Q: The target is a bacterial YhcG N-terminal domain-containing protein.

Target sequence: MSDNPVSLVPAPEGYANWLGELKKRIHSAQQRAALAVNRELVLLYWQIGRDILQRQAEQGWGAKVIERLAHDLRTAFPEMKAFLAPT

Starting minibinder: DKTLEEAQREAEEVQEKLLAKGRRETGGKASEKKIEASLKALMALLSIKAWQKLKAKGIVGPPPTDESLAIFLTAFIEEMKKQL

The predicted pose of the binder on its target:
Amino acid sequence: MSDNPVSLVPAPEGYANWLGELKKRIHSAQQRAALAVNRELVLLYWQIGRDILQRQAEQGWGAKVIERLAHDLRTAFPEMKAFLAPT
Amino acid sequence: DKTLEEAQREAEEVQEKLLAKGRRETGGKASEKKIEASLKALMALLSIKAWQKLKAKGIVGPPPTDESLAIFLTAFIEEMKKQL
């Protein structure tokens, strides 16, 4: 069995299901596609951060899980790189 | 500082600039729906950074008030501007 040399941590317990639900919420928001930043959208993003805070306290999610999330979202939404600062 | 309504208007202005950037960087080859979905996914990641700033200031509490959402969205706007 080869070791994985990448810096990404393995997915913690429950992460895959949580990510799947997050992706569905993002797609649903896009389907309702208003360009407005209404209170409902602000609450969505606020709730994402709160959910991560809870998982940090309850399940030991740390900064490396956030790096894993960034990687997984870039994979699921490839056009995201168009918004990132040039390297 | 900013009201929630003022922060929402500023976020919409920055979002429009980011959408314009996305259209330029994809050279018109990605659909508008893909560009918008990818921006919303980026915004979800940026919200984590904004939330970490609120946590560091001790601004954590359910349910969120308009004041706490305004502070959150202001930090969120700063993260969005870094991508321009």

A: All structures and binding outcomes here are computed predictions, not laboratory measurements.

Q: The binder's loop residue Ala30 rests against the target's Glu79. Is asparagine in its place likely to reinforce the interaction?

A: No, predicted binding is about the same, so the starting sequence remains the working design. Asn30 adds a hydrogen bond to that glutamate, perhaps worth little where water competes for both partners.

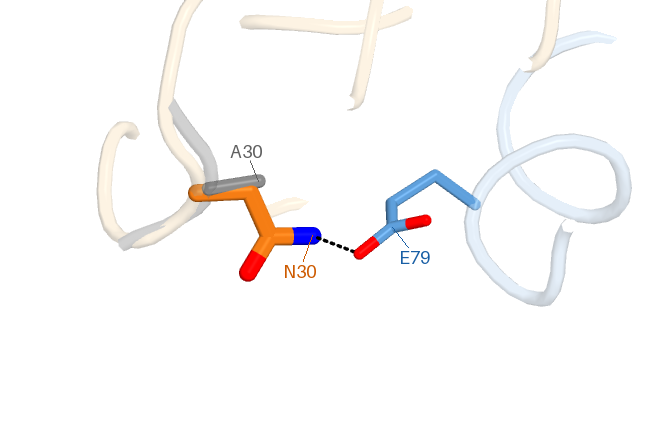
Asparagine (orange) in place of the binder's Ala30 (gray), with the target's Glu79 (blue). In every panel, a dashed line is a polar contact in that particular model; only those that persist from model to model count as bonds in the text.

Q: Glu16, in the binder's first helix, has no steady target contact. Should I worry about aspartate in its place?

A: No, it is predicted to leave binding alone, and it isn't kept. Asp16 holds the same charge and likewise finds no lasting partner on the target.

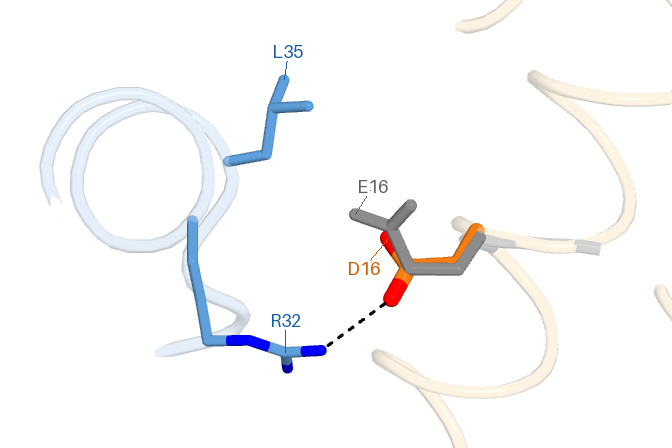
Aspartate in place of Glu16, with the target's Arg32 and Leu35.

Q: Next door, the binder's Gln15 hydrogen-bonds to the backbone of the target's Leu35. Does valine in its place enhance binding?

A: Yes, predicted binding improves, and Val15 joins the working design. It packs against that leucine, suggesting that nonpolar contact suits this spot better than a hydrogen bond from a flexible side chain.

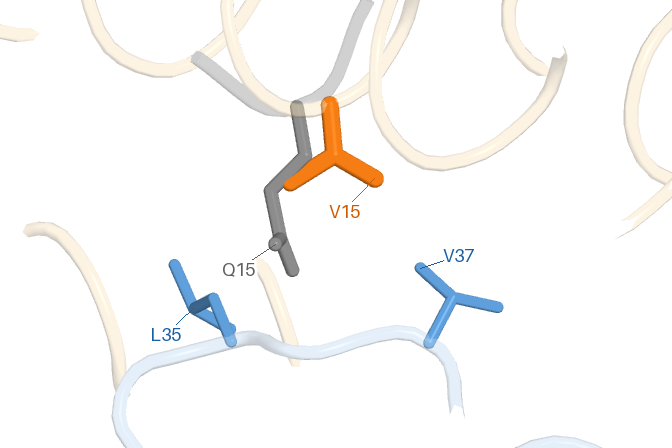
Valine in place of Gln15, with the target's Leu35 and Val37.

Q: In the binder's second helix, Met43 lies against the target's Tyr45, and Gln52 grazes its Leu53. Could isoleucine in place of Met43, with leucine in place of Gln52, weaken the interaction?

A: Yes, it is predicted to be far weaker, so both are dropped. Ile43 still meets the tyrosine, and Leu52 reaches the target's Leu53 and Ile66, but contacts elsewhere loosen. Branched isoleucine may fit worse than flexible methionine, though this trial doesn't separate the edits.

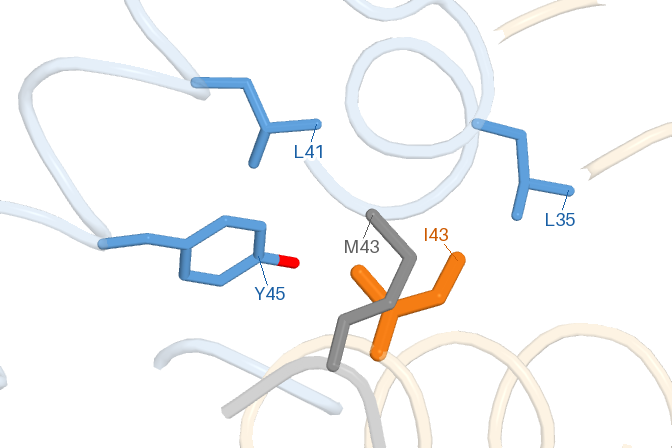
Isoleucine in place of Met43, with the target's Leu35, Leu41 and Tyr45.

Q: The binder's Lys21, in the first helix, leans on the target's Phe83 and hydrogen-bonds to its backbone. Would isoleucine in place of both Lys21 and Met43, which touches the target's Tyr45, hurt binding?

A: Yes, it's predicted to hurt badly, and neither stays. Ile43 keeps its tyrosine contact, while Ile21 only brushes the target's Ala82. Losing lysine's hold may contribute, but Ile43 is also a suspect.

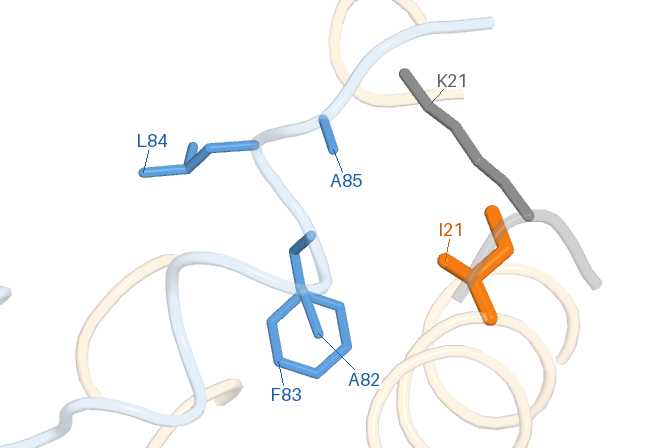
Isoleucine in place of Lys21, with the target's Ala82, Phe83, Leu84 and Ala85.

Q: The binder's Leu19, in the first helix, touches the target's Leu35; Ala50, in the second, has no steady contact. Is glutamate in place of Leu19, with valine in place of Ala50, likely to reinforce binding?

A: No, the pair is expected to undermine it and is set aside. Glu19 only skims the target's Leu35 and Phe83, and Val50 gains no partner. A charge beside those greasy residues is a plausible cause, though valine also suits helices less than alanine.

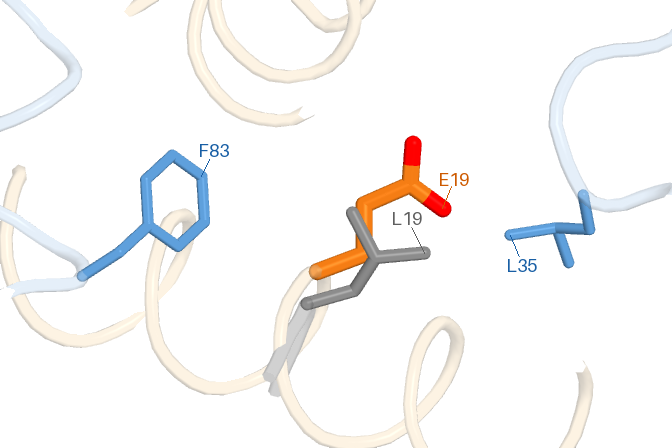
Glutamate in place of Leu19, with the target's Leu35 and Phe83.

Q: Back at the binder's Ala30, against the target's Glu79, should I worry about serine in its place?

A: No, modelled binding hardly moves, and alanine stays. Like asparagine, serine hydrogen-bonds to the glutamate, so that bond seems to offer little.

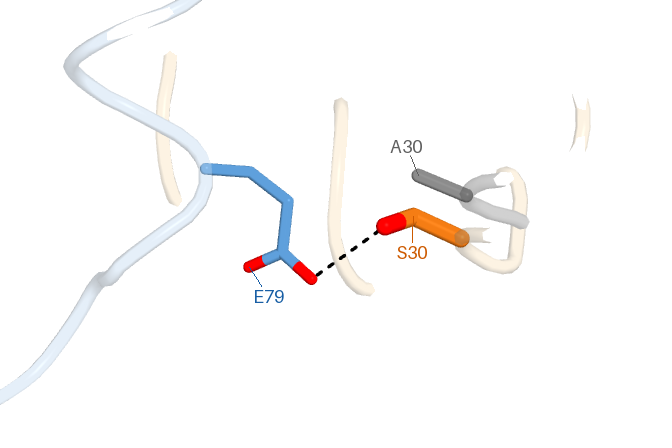
Serine in place of Ala30, with the target's Glu79.

Q: In the binder's second helix, Leu39 contacts the target's Leu35 and Phe83, and Ala41 its Phe77. Is binding enhanced by asparagine in place of Leu39 and aspartate in place of Ala41?

A: No, predicted binding is greatly diminished, and both are discarded. The variant can't be placed reliably on the target, so its contacts are unknown. Burying polar groups against such a nonpolar surface is probably costly.

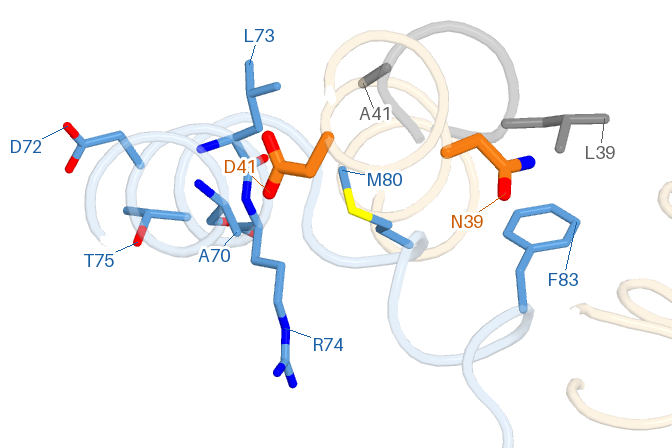
Asparagine in place of Leu39 and aspartate in place of Ala41, overlaid on the earlier design's pose, with the target's Leu73, Met80 and Phe83.

Q: Further along that helix, Ala44 meets the target's Tyr45 and Ile48, and the binder's Leu45 nestles among the target's Leu69, Ala70 and Leu73. Could serine in place of Ala44, with alanine in place of Leu45, weaken the interaction?

A: Yes, the predicted loss is large, so neither is kept. Ser44 retains only the tyrosine, and Ala45 scarcely reaches the target's Leu73. Shortening the leucine probably leaves a hydrophobic gap, and serine's polarity may add to the cost.

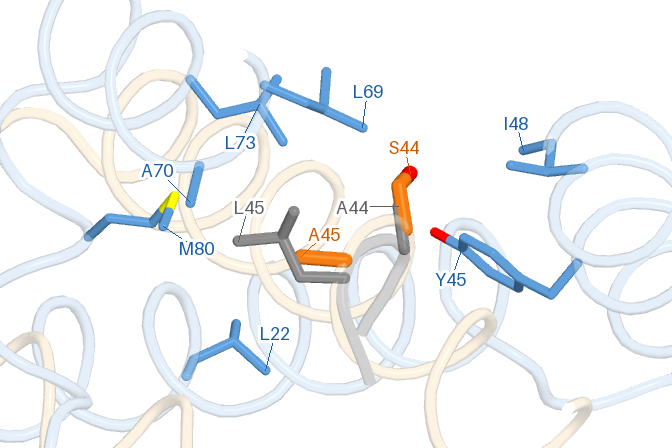
Serine in place of Ala44 and alanine in place of Leu45, with the target's Tyr45, Ile48, Leu69, Ala70 and Leu73.

Q: The binder's Leu4, in the first helix, touches the target's Arg39. Its Ser47, in the second, sits against the target's Tyr45 and hydrogen-bonds to that backbone. Would tryptophan in place of Leu4 and tyrosine in place of Ser47 hurt?

A: No real effect is predicted, and the working design stands. Trp4 spreads over the target's Asn38, Arg39 and Val42, and Tyr47 over its Val42 and Tyr45. However, the binder's Glu12 lets go of the target's Val37, so gains and losses may cancel.

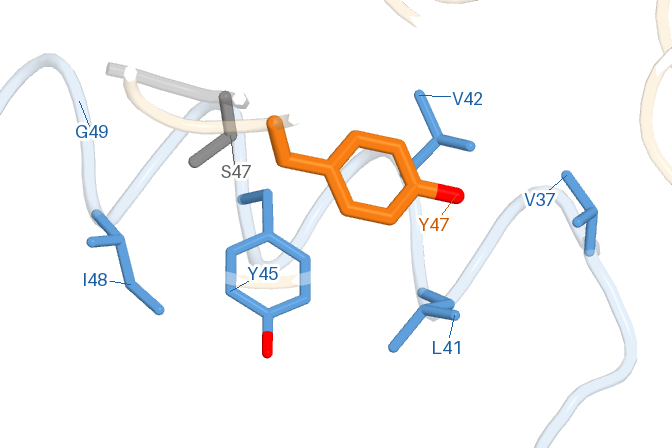
Tyrosine in place of Ser47, with the target's Val37, Val42 and Tyr45.

Q: The binder's Glu12 and Ser47 touch the target's Val37 and Tyr45 respectively, each also bonding to the backbone there. Is glutamine in place of Glu12, with alanine in place of Ser47, likely to reinforce the interaction?

A: Yes, it is predicted to be stronger, and both enter the working design. Gln12 hydrogen-bonds to the target's backbone at Leu35 as well as Val37, while Ala47 keeps the tyrosine contact without the bond. Either could help: glutamine can donate hydrogen bonds as well as accept them, and alanine favors a helix.

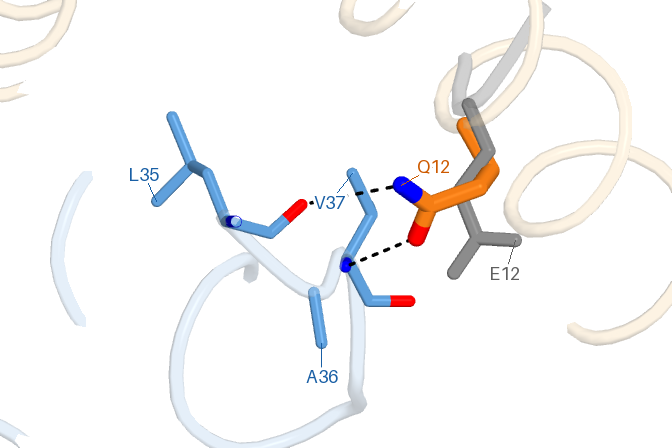
Glutamine in place of Glu12, with the target's Leu35, Ala36 and Val37.

Q: The binder's Lys40, in the second helix, hydrogen-bonds to the target's Gln30 and touches its Leu35. The binder's Leu69, in the third, contacts the target's Arg39, Val42, Leu43 and Trp46. Should I worry about isoleucine in place of Lys40 with phenylalanine in place of Leu69?

A: Yes, binding is predicted to worsen, so both are left out. Phe69 keeps the same partners. Ile40 touches the target's Ile26, Ala29, Gln30 and Leu35, but lacks the side-chain hydrogen bond. The lost charge or the bulkier ring could be responsible.

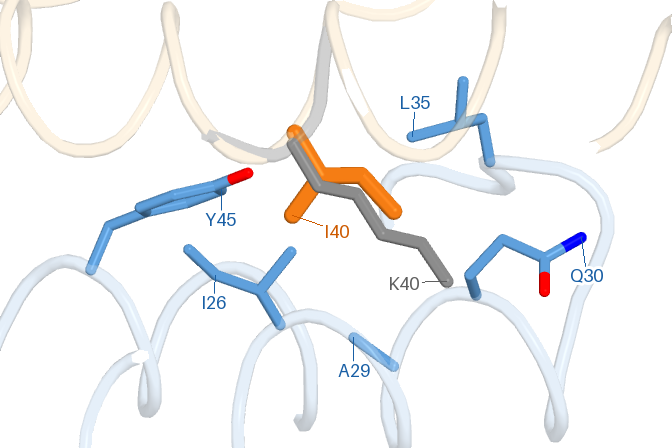
Isoleucine in place of Lys40, with the target's Ile26, Ala29, Gln30 and Leu35.

Q: The binder's loop residue Val60 has no steady contact, and its Gln83, in the third helix, grazes the target's Phe83 and Leu84. Is binding enhanced by isoleucine in place of Val60 and valine in place of Gln83?

A: Yes, computed binding improves, and both are carried forward. Val83 settles against the target's Phe83, plausibly extending the nonpolar cover over that ring. Ile60 makes no lasting target contact, but could help within the binder.

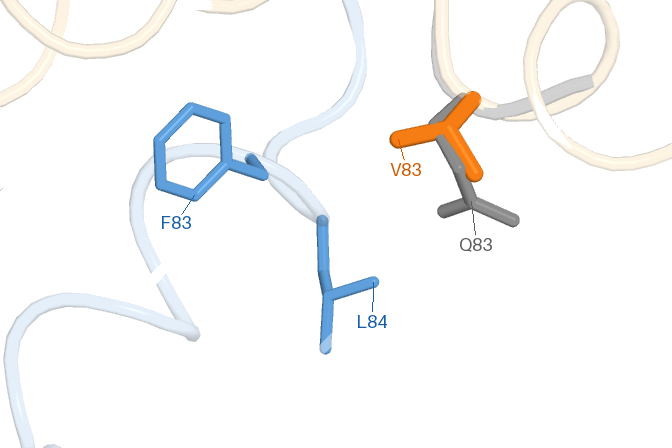
Valine in place of the binder's Gln83, with the target's Phe83 and Leu84.

Q: The binder's Gln12 bonds to the target's backbone at Leu35 and Val37. Could serine in its place weaken the interaction?

A: Unlikely; predicted binding stays similar, and glutamine remains. Ser12 loses both bonds and only brushes that valine, which suggests those bonds are dispensable in this design.

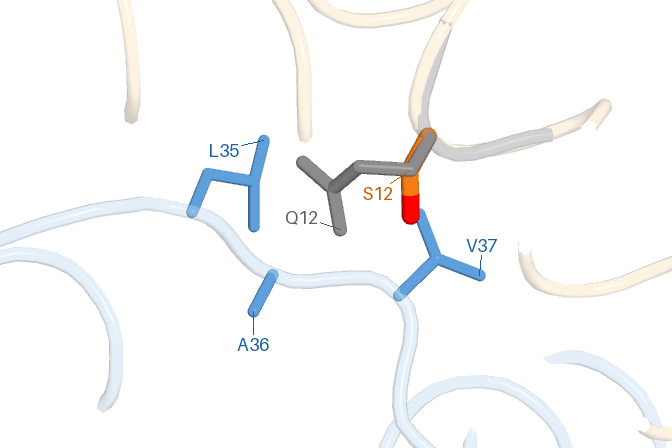
Serine in place of Gln12, with the target's Leu35, Ala36 and Val37.

Q: Would isoleucine in place of the binder's Leu4, which rests on the target's Arg39, hurt binding?

A: No, little effect is expected, and leucine stays. Ile4 has no steady target contact, so this end of the helix probably contributes little.

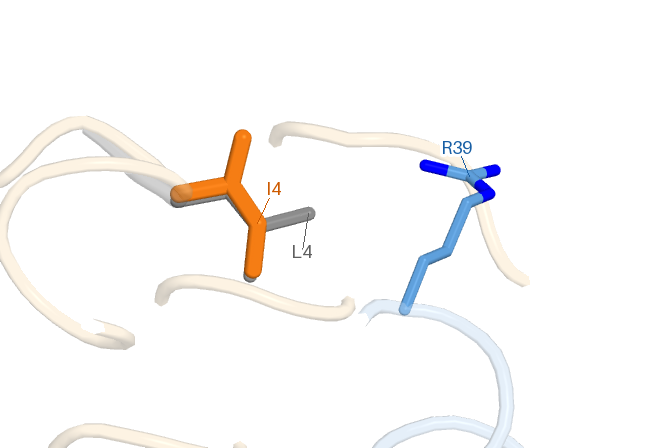
Isoleucine in place of Leu4, with the target's Arg39.

Q: The binder's Leu39 bridges the target's Leu35 and Phe83, and the binder's Leu69 lies among the target's Arg39, Val42, Leu43 and Trp46. Is isoleucine in place of Leu39, with glycine in place of Leu69, likely to reinforce binding?

A: No, it is predicted to suffer severely, and neither is adopted. Ile39 keeps both partners, whereas Gly69 loses all of its own. Glycine, which empties the site and can loosen a helix, is the likelier cause, though it isn't tested alone.

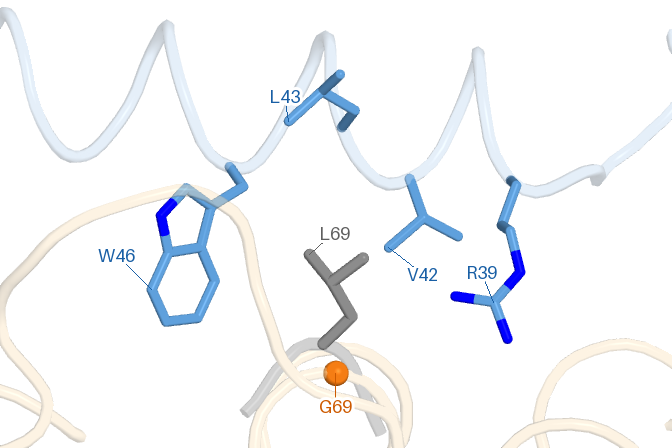
Glycine in place of the binder's Leu69, with the target's Arg39, Val42, Leu43 and Trp46.

Q: The binder's Met43 and Ala47 both touch the target's Tyr45. Should I worry about isoleucine in place of Met43 with tryptophan in place of Ala47?

A: Yes, predicted binding is far worse, and both are dropped. Trp47 reaches the target's Val42 and Tyr45, but Ile43 leaves the tyrosine and merely skims the target's Leu35. Several first-helix contacts vanish, possibly through crowding. Every variant with Ile43 fares badly, although always alongside another edit.

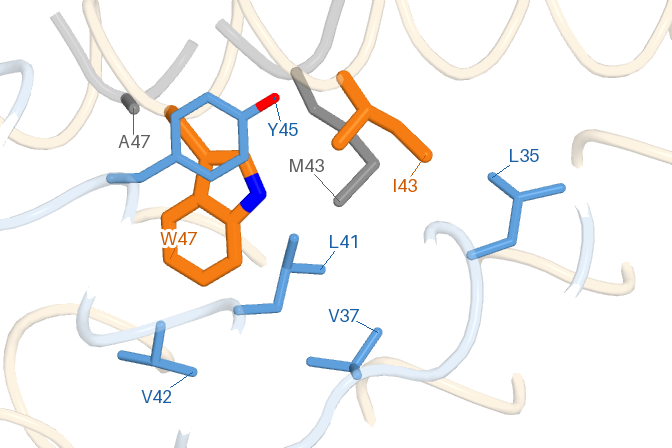
Isoleucine in place of Met43 and tryptophan in place of Ala47, with the target's Leu35, Val42 and Tyr45.

Q: The binder's Lys40 now lies against the target's Leu35. Does tyrosine in its place enhance binding?

A: No, predicted binding is diminished, so lysine stays. Tyr40 adds contacts with the target's Ile26, Ala29, Gln30 and Leu41, which don't explain the decline. As isoleucine here also accompanies a loss, lysine's charge or flexibility may matter.

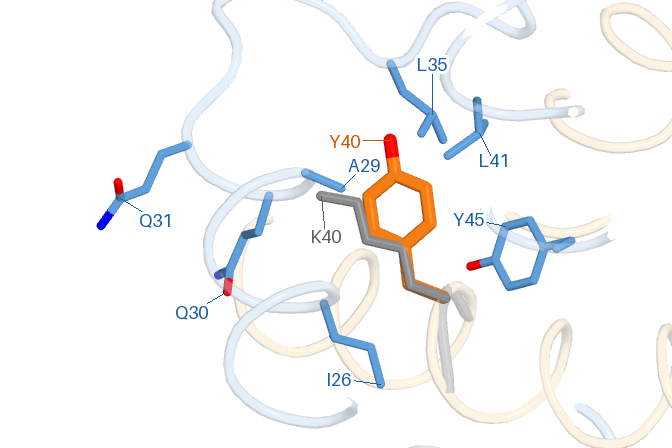
Tyrosine in place of Lys40, with the target's Ile26, Ala29, Gln30, Leu35 and Leu41.

Q: Which design is best overall?

A: The working design with Gln12, Val15, Ala47, Ile60 and Val83, which is predicted to bind far better than the start, with a confidently modelled interface.

Its sequence: DKTLEEAQREAQEVVEKLLAKGRRETGGKASEKKIEASLKALMALLAIKAWQKLKAKGIIGPPPTDESLAIFLTAFIEEMKKVL

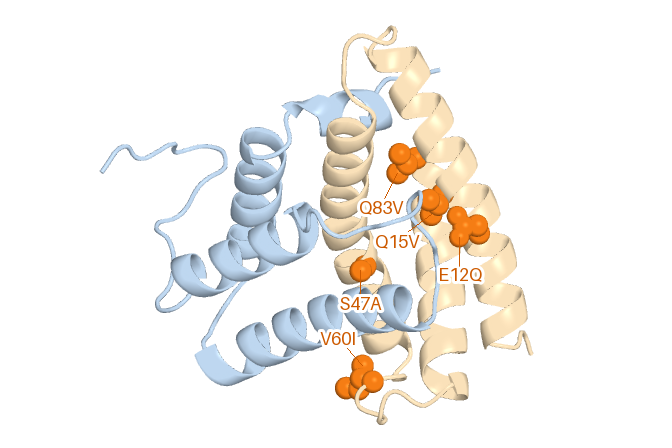
The final complex, with the target pale blue, the binder pale orange and side chains that differ from the start as orange spheres.

Q: What does this target want from a binder?

A: The predictions favor well-fitted nonpolar side chains. The clearest single gain is the binder's Val15, against the target's Leu35 and Val37. Paired edits suggest that the second helix carries much of the interface: Leu39 and Leu45 on hydrophobic patches, small Ala41 and Ala44 between them, and flexible Met43 on the target's Tyr45. In the third helix, the binder's Leu69 covers the target's Val42 and Trp46. The predictions also favor keeping the binder's Lys40, and pairing Gln12 with Ala47 and Ile60 with Val83.

They disfavor variants that put polar groups on the hydrophobic face, shrink its leucines, carry isoleucine at binder position 43 or trade Lys40 for a hydrophobic residue. Hydrogen bonds from binder position 30 bring no clear predicted gain, and more contacts alone do not mean better predicted binding.